# Mutating a minibinder against a Brassica glyoxalase-domain protein

The target is a glyoxalase/fosfomycin resistance/dioxygenase domain-containing protein from Brassica, possibly just one domain of it.

Target sequence: MSEGAMHYIILEPASIPLAADFYVEVFQATRVFNYPDGSIQLKIFDSYVLLTPGTSNSVVIELVIDGGSLQSIRQDPRFMVMLLESDLEKERAMVKIRDNFGVYWLLTQKKYSDLYRHLDSCERVSI

Starting binder, 90 residues: GKKKYDLQNRFEVKTEKSPEEIQEKVAEAYDVEVEDDTLHIELPGGEIKVELKRKEGDIEIVLSRKDVELTEKNLFAEKPLILTVIKAAR

Structure prediction before any mutation:
């Protein structure tokens, strides 16, 4: 049984320390390890992220997190300027953001994700 | 026991290429087993799956591995493949 998930974010080398600082400050990430090649491993909620040097890509990171964590992030003014999309239905179970490093984050509340996905599937078929 | 992790990398590439074109290009660099829209590739630490899904204007690419021991060797074995797939898709 795995302990969790790991995601890769490939960034220009100069961006890696800046992105790490940003994710620590805004996503409340913790630093796990620094590698000799300039890579930095972070823990973000229950997932791990490796910031690694190379030609940057347009990555999408999907995290299923608890509602308390999502609400904490949403209360940060810096989060609001990144907001691309949110579920405007009353539960607000999903949000999509894009940060200044070109990383897209899809944040889904674990508590509502199965219910929301089930209802969404039924609504699409019915409507 | 040693801790194991699921590794996942999801990204989208703006491209007109088909999944089949991308699969062929990746197969030039790696020994791939193809099942539908999924490539199976052996890496240090175990198999990785590369799923390709055509979207309008984009291809969504998901690389995933299960139960990988996080050694430096296993962790960094995946990076060249990720870069190869990105290059193949562009």
């Amino acid at each position: 049984m795995s302990e969790g998930a790991m995601h890769y974010i490939i960034l220009e080398p100069a961006s890696i320390p800046l992105a790490a600082d940003f994710y620590v400050e805004v996503f409340q990430a913790t630093r796990v390890f620094n590698y000799p090649d300039g890579s930095i491993q972070l823990k973000i909620f229950d997932s791990y992220v490796l910031l690694t040097p190379g030609t940057s890509n347009s990555v999408v990171i999907e995290l299923v997190i608890d509602g308390g964590s999502l609400q904490s992030i949403r209360q940060d003014p810096r989060f609001m300027v990144m907001l691309l999309e949110s579920d405007l239905e009353k539960e607000r179970a999903m949000v999509k953001i894009r940060d200044n490093f070109g990383v897209y984050w899809l944040l889904t509340q674990k508590k509502y994700s199965d219910l929301y996905r089930h209802l969404d599937s039924c609504e699409r078929v019915s409507i | 026991g040693k801790k194991k992790y699921d590794l996942q990398n999801r990204f989208e590439v703006k491209t007109e290429k088909s999944p089949e074109e991308i699969q062929e290009k990746v197969a030039e660099a790696y020994d791939v087993e193809v099942e539908d829209d999924t490539l199976h590739i052996e890496l240090p630490g175990g198999e990785i799956k590369v799923e390709l899904k055509r979207k309008e204007g984009d291809i969504e690419i998901v690389l995933s591995r299960k139960d990988v021991e996080l050694t430096e060797k296993n962790l960094f074995a995946e990076k060249p493949l990720i870069l190869t797939v990105i290059k193949a898709a562009r």

All structures here are modelled, so every effect on binding is a prediction rather than a measurement.

## Variant 1: L75V and I86E

Following L75V and I86E, the complex is predicted to be less stable. In the binder's second helix, L75 rests against target M6, Y8, Y35 and L50, and I86 meets target N57. The variant has no reliable placement. Valine may be too short for that hydrophobic patch, though the added charge could also matter. The starting design remains the baseline.

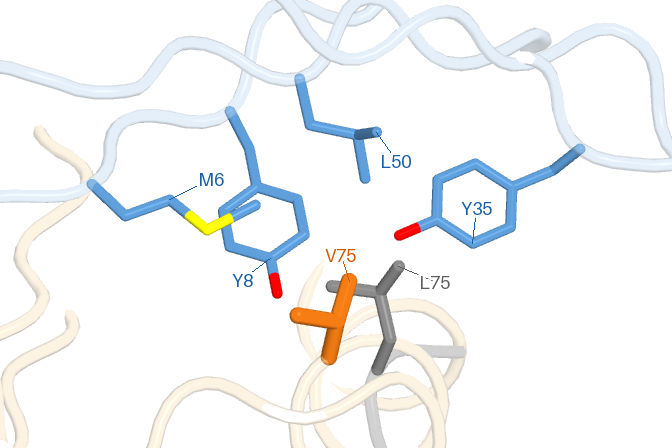
L75V among target M6, Y8, Y35 and L50, with the old side chain gray, the new one orange and target residues blue. Dashes in these pictures mark polar contacts in a single prediction; some don't hold up in repeat predictions, and the text doesn't count them.

## Variant 2: E12N and F76D

Once E12N and F76D are introduced, predicted binding weakens. Binder E12 pairs its backbone with target S58, while binder F76 lies against target Y35, D37, S39 and L50. The new contacts are uncertain, but aspartate plausibly sacrifices aromatic packing and repels target D37.

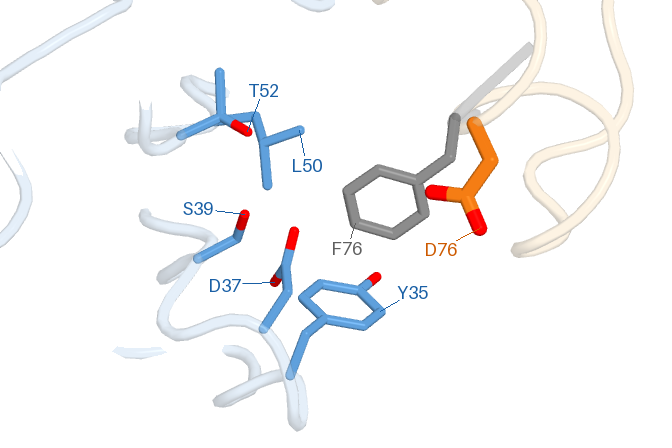
F76D overlaid on the baseline pose, beside target Y35, D37, S39 and L50.

## Variant 3: K3Y and I82W

The thing to know about K3Y with I82W is that the pair weakens the modelled interaction. Binder loop residue K3 touches target E3, and helical I82 sits against target Y8 and I10. No dependable arrangement emerges, perhaps because tryptophan is too bulky for the space isoleucine fills.

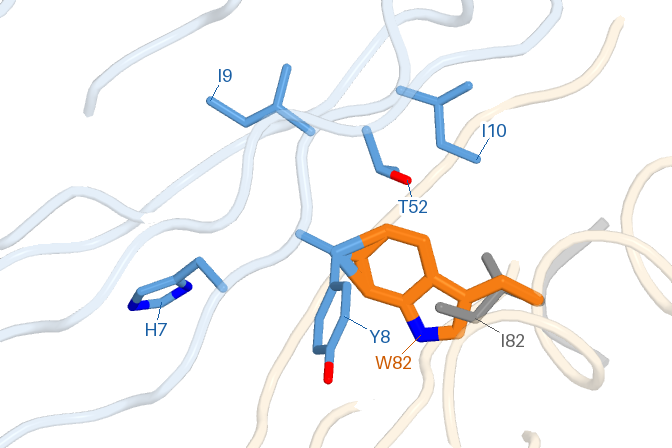
I82W near target Y8 and I10.

## Variant 4: L7I and F76H

Following L7I and F76H, the computed complex is less stable, and its geometry is uncertain. L7, on the binder's first strand, contacts target M6, a fit that isoleucine's earlier branching could disturb. Histidine keeps a ring at position 76 but, like aspartate, is smaller and more polar than phenylalanine, which may suit target Y35 and L50 poorly.

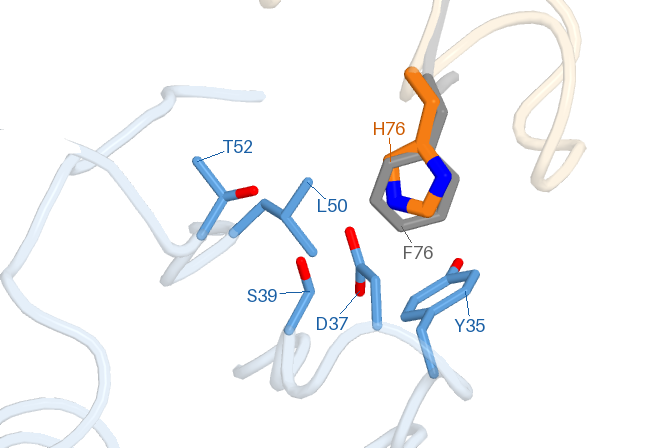
F76H beside target Y35, D37, S39 and L50.

## Variant 5: D67G and K79H

With D67G and K79H introduced, the design is expected to be a weaker binder. Binder D67 only grazes target M1 and S2, whereas binder K79 hydrogen-bonds to target T52 and the backbone of P53. The variant cannot be placed reliably. Histidine probably lacks lysine's reach, and glycine may loosen its loop.

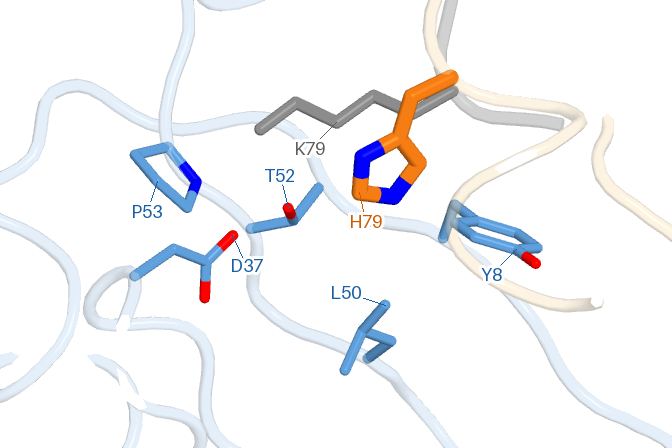
K79H overlaid on the baseline pose, near target D37, T52 and P53.

## Variant 6: N9L and R10Y

Together, N9L and R10Y weaken the predicted interaction. On the binder's first strand, N9 hydrogen-bonds to the backbone of target Y8, and R10 forms a salt bridge with target E62. The new interface is unresolved, but leucine's side chain cannot hydrogen-bond and tyrosine has no positive charge, so either could be costly.

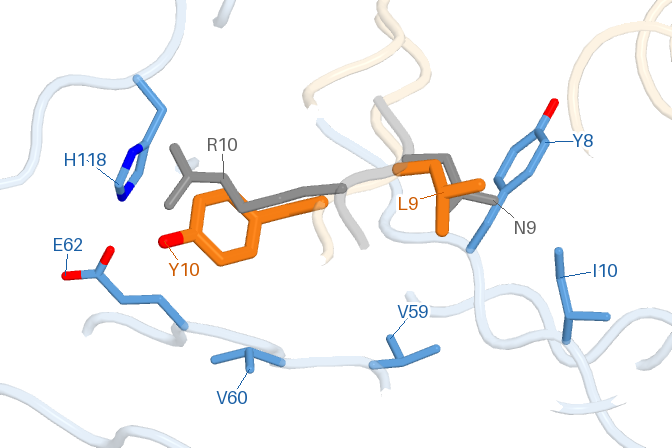
N9L and R10Y with target Y8, V60 and E62.

## Variant 7: E12N and I86S

Following E12N and I86S, predicted stability falls, and no convincing pose appears. Serine may be too small to preserve binder I86's packing against target N57. Binder E12 holds target S58 through backbone atoms that asparagine also has, so that contact offers no clear explanation.

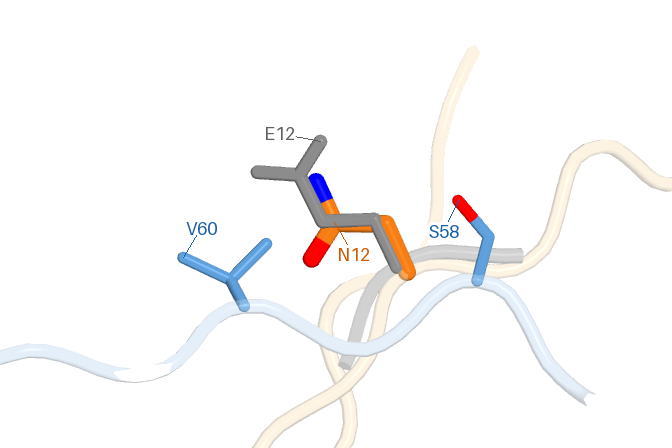
E12N overlaid on the baseline pose, beside target S58 and V60.

## Variant 8: K4R and L75M

Once K4R and L75M are introduced, the design is predicted to bind far more tightly. Binder R4 keeps the backbone bond to target E3. Binder M75 still meets target M6 and Y35 but gives up leucine's contacts with Y8 and L50. Elsewhere, binder Y5 shifts from target E3, G4 and Y48 to M6, while binder L7 gains target Y8 and binder F11 gains target I10.

Flexible methionine may let the first strand settle closer, although neither mutation is tested alone. This variant becomes the baseline.

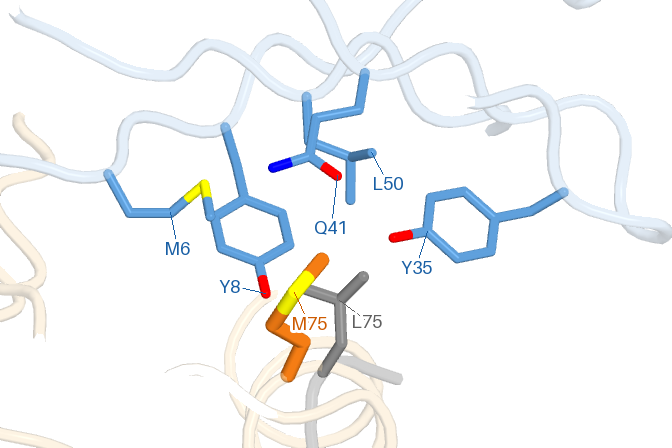
L75M among target M6, Y8, Y35, Q41 and L50.

## Variant 9: V62A and D67N

The thing to know about V62A with D67N is that the pair strengthens the predicted interaction. Position 62, on the binder's fifth strand, makes no lasting target contact with either side chain. In the baseline, binder D67 hydrogen-bonds to the backbones of target M1 and S2, which N67 only brushes. Binder K79 trades packing against target Y8 for a bond to the backbone of target P53. These contacts do not readily explain the gain. Both mutations carry forward.

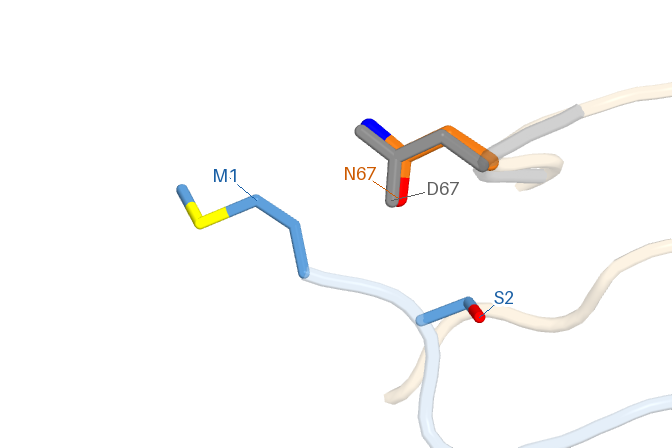
D67N beside target M1 and S2.

## Variant 10: F11I and K79G

Following F11I and K79G, the modelled complex is far less stable and has no trustworthy geometry. Binder F11 covers target I10 and V59, a nonpolar surface that isoleucine may cover less fully. Glycine removes the side chain that reaches target T52 and P53, consistent with the earlier suggestion that lysine's length matters.

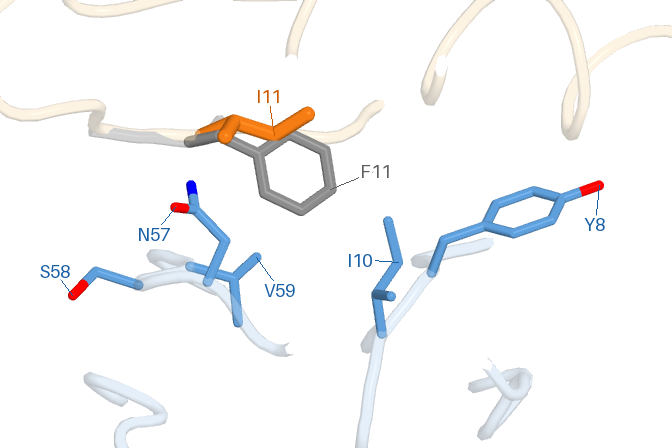
F11I overlaid on the baseline pose, near target I10, N57 and V59.

## Variant 11: N9T and I82V

Once N9T and I82V are introduced, expected binding becomes much weaker. Binder N9 lies against target H7 and Y8 and bonds to the latter's backbone, while binder I82 also touches that tyrosine. The new pose is unreliable, but both replacements are shorter and may fall short of target Y8.

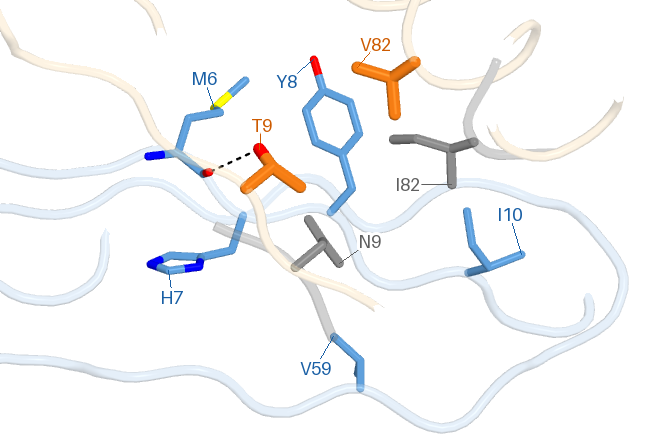
N9T and I82V around target H7, Y8 and I10.

## Variant 12: R10A and R90E

R10A and R90E together greatly weaken the computed interaction. Binder A10 retains backbone pairing with target V60 but loses arginine's packing against it. At the binder's C-terminus, R90 touches target T55 and hydrogen-bonds to target N57 and the S56 backbone, whereas E90 makes no persistent contact. The long arginine side chains seem to supply something that backbone pairing cannot replace.

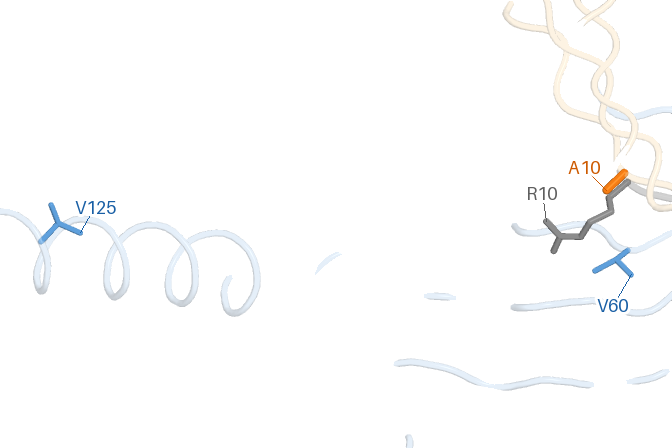
R10A with target V60 and V125.

## Variant 13: Y5R and E78V

Following Y5R and E78V, the complex is predicted to be more stable. Binder Y5 touches only target M6. R5 extends across target G4, A5, M6 and Y48 and bonds to the D46 backbone, despite the nearby positive charge of target K43. Binder V78 keeps glutamate's packing against target Y8 without its hydrogen bond.

Binder L70, M75 and F76 gain contacts with target M6, Q41 and S39, respectively. Binder K3 and R4 release target E3, and binder D6 loses its bond to target S2. The broader packing plausibly outweighs these losses, and both mutations join the baseline.

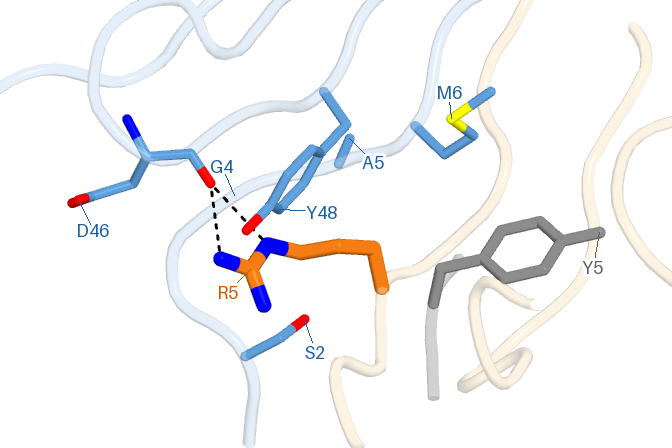
Y5R among target G4, A5, M6, D46 and Y48.

## Variant 14: N67D and V78E

Once N67D and V78E restore the original residues, predicted binding weakens. Binder D67 skims target S2, where N67 has no lasting contact, and binder E78 regains its hydrogen bond to target Y8. Binder D6 and R90 also gain contacts, but R5 loses target G4, A5 and D46. Restored hydrogen bonds apparently fail to compensate for a less well seated R5. The baseline stands.

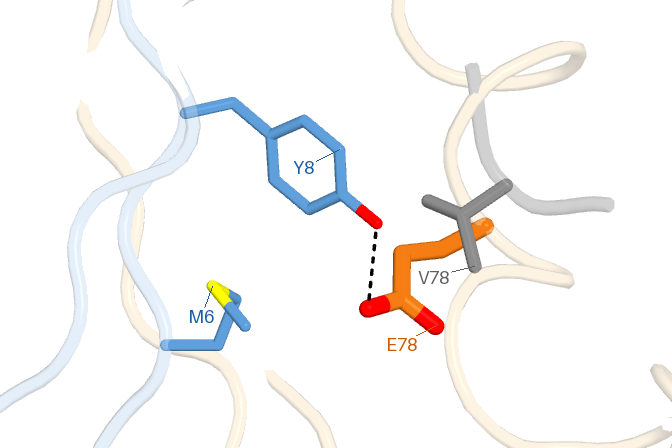
V78E beside target M6 and Y8.

## Variant 15: L70K and V78E

The thing to know about L70K with V78E is that the pair sharply weakens the modelled interaction. Binder loop residue L70 nestles against target M6 and Y48, and binder V78 against target Y8. The variant's placement is uncertain, but both mutations put charge against largely nonpolar side chains, where shedding water is probably costly.

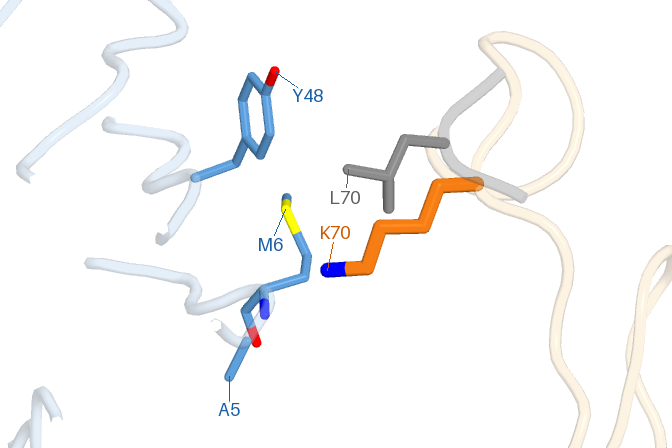
L70K overlaid on the baseline pose, near target A5, M6 and Y48.

## Variant 16: R65E and L70K

Following R65E and L70K, the computed complex is much less stable. Position 65, on the binder's fifth strand, has no lasting target contact before or after. Binder K70 keeps target M6 but loses Y48. Binder R5 loses target A5 and D46, and binder E12 unpairs from target S58, although binder M75 gains target L50. A second large setback involving L70K points toward the lysine without isolating it.

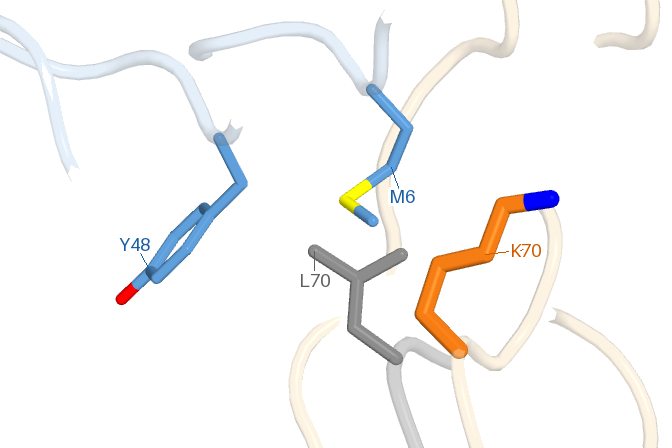
L70K with target M6 and Y48.

## Variant 17: F11Q and L39I

Once F11Q and L39I are introduced, the design is predicted to bind far more weakly, and in a different pose. Binder F11 rests on target N57 and V59, while Q11 keeps V59 and bonds to the backbone of target Y8. Position 39, on the binder's third strand, has no persistent target contact either way. As with F11I, losing the aromatic ring is a plausible cause.

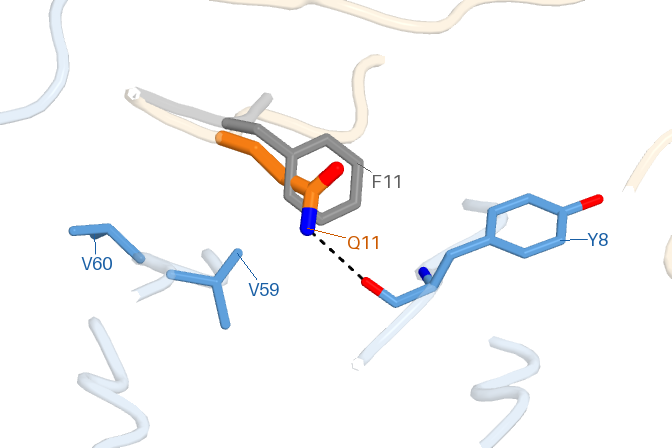
F11Q with the earlier binder overlaid on the new pose, near target Y8, V59 and V60.

## The resulting design

Variant 13 is the best overall, with far better predicted binding than the start. It carries K4R, Y5R, V62A, D67N, L75M and E78V.

Final sequence: GKKRRDLQNRFEVKTEKSPEEIQEKVAEAYDVEVEDDTLHIELPGGEIKVELKRKEGDIEIALSRKNVELTEKNMFAVKPLILTVIKAAR

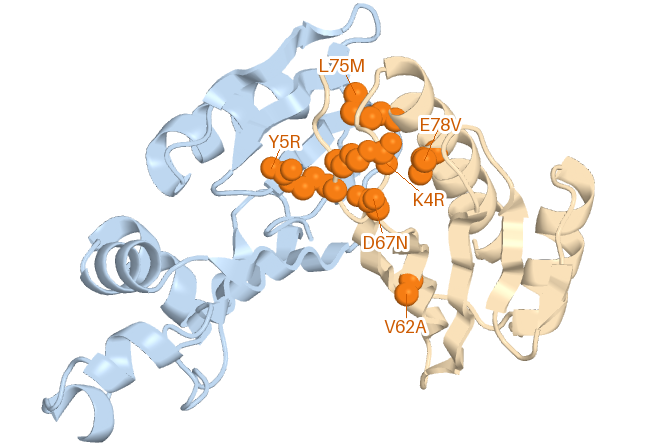
The whole final complex, with the target pale blue, the binder pale orange and side chains that differ from the start as orange spheres.

## What this target wants

The predictions favor backbone pairing from binder residues 6 to 12 onto target M6, S58 and V60, supported by polar N9, long R10 and aromatic F11. Alongside this, they favor hydrophobic binder residues L70, M75, F76, V78 and I82 over target M6, Y8, Y35, Y48 and L50. Long, positively charged side chains suit binder positions 5 and 79, where R5 reaches the target's D46 backbone and K79 engages target D37, T52 and P53.

Because the mutations come in pairs, individual preferences remain inferences. The predictions argue against charge at binder positions 70 and 78, smaller or more polar replacements for F11 and F76, shortening K79, and resizing I82. An added hydrogen bond seems a poor trade when it disturbs the surrounding packing.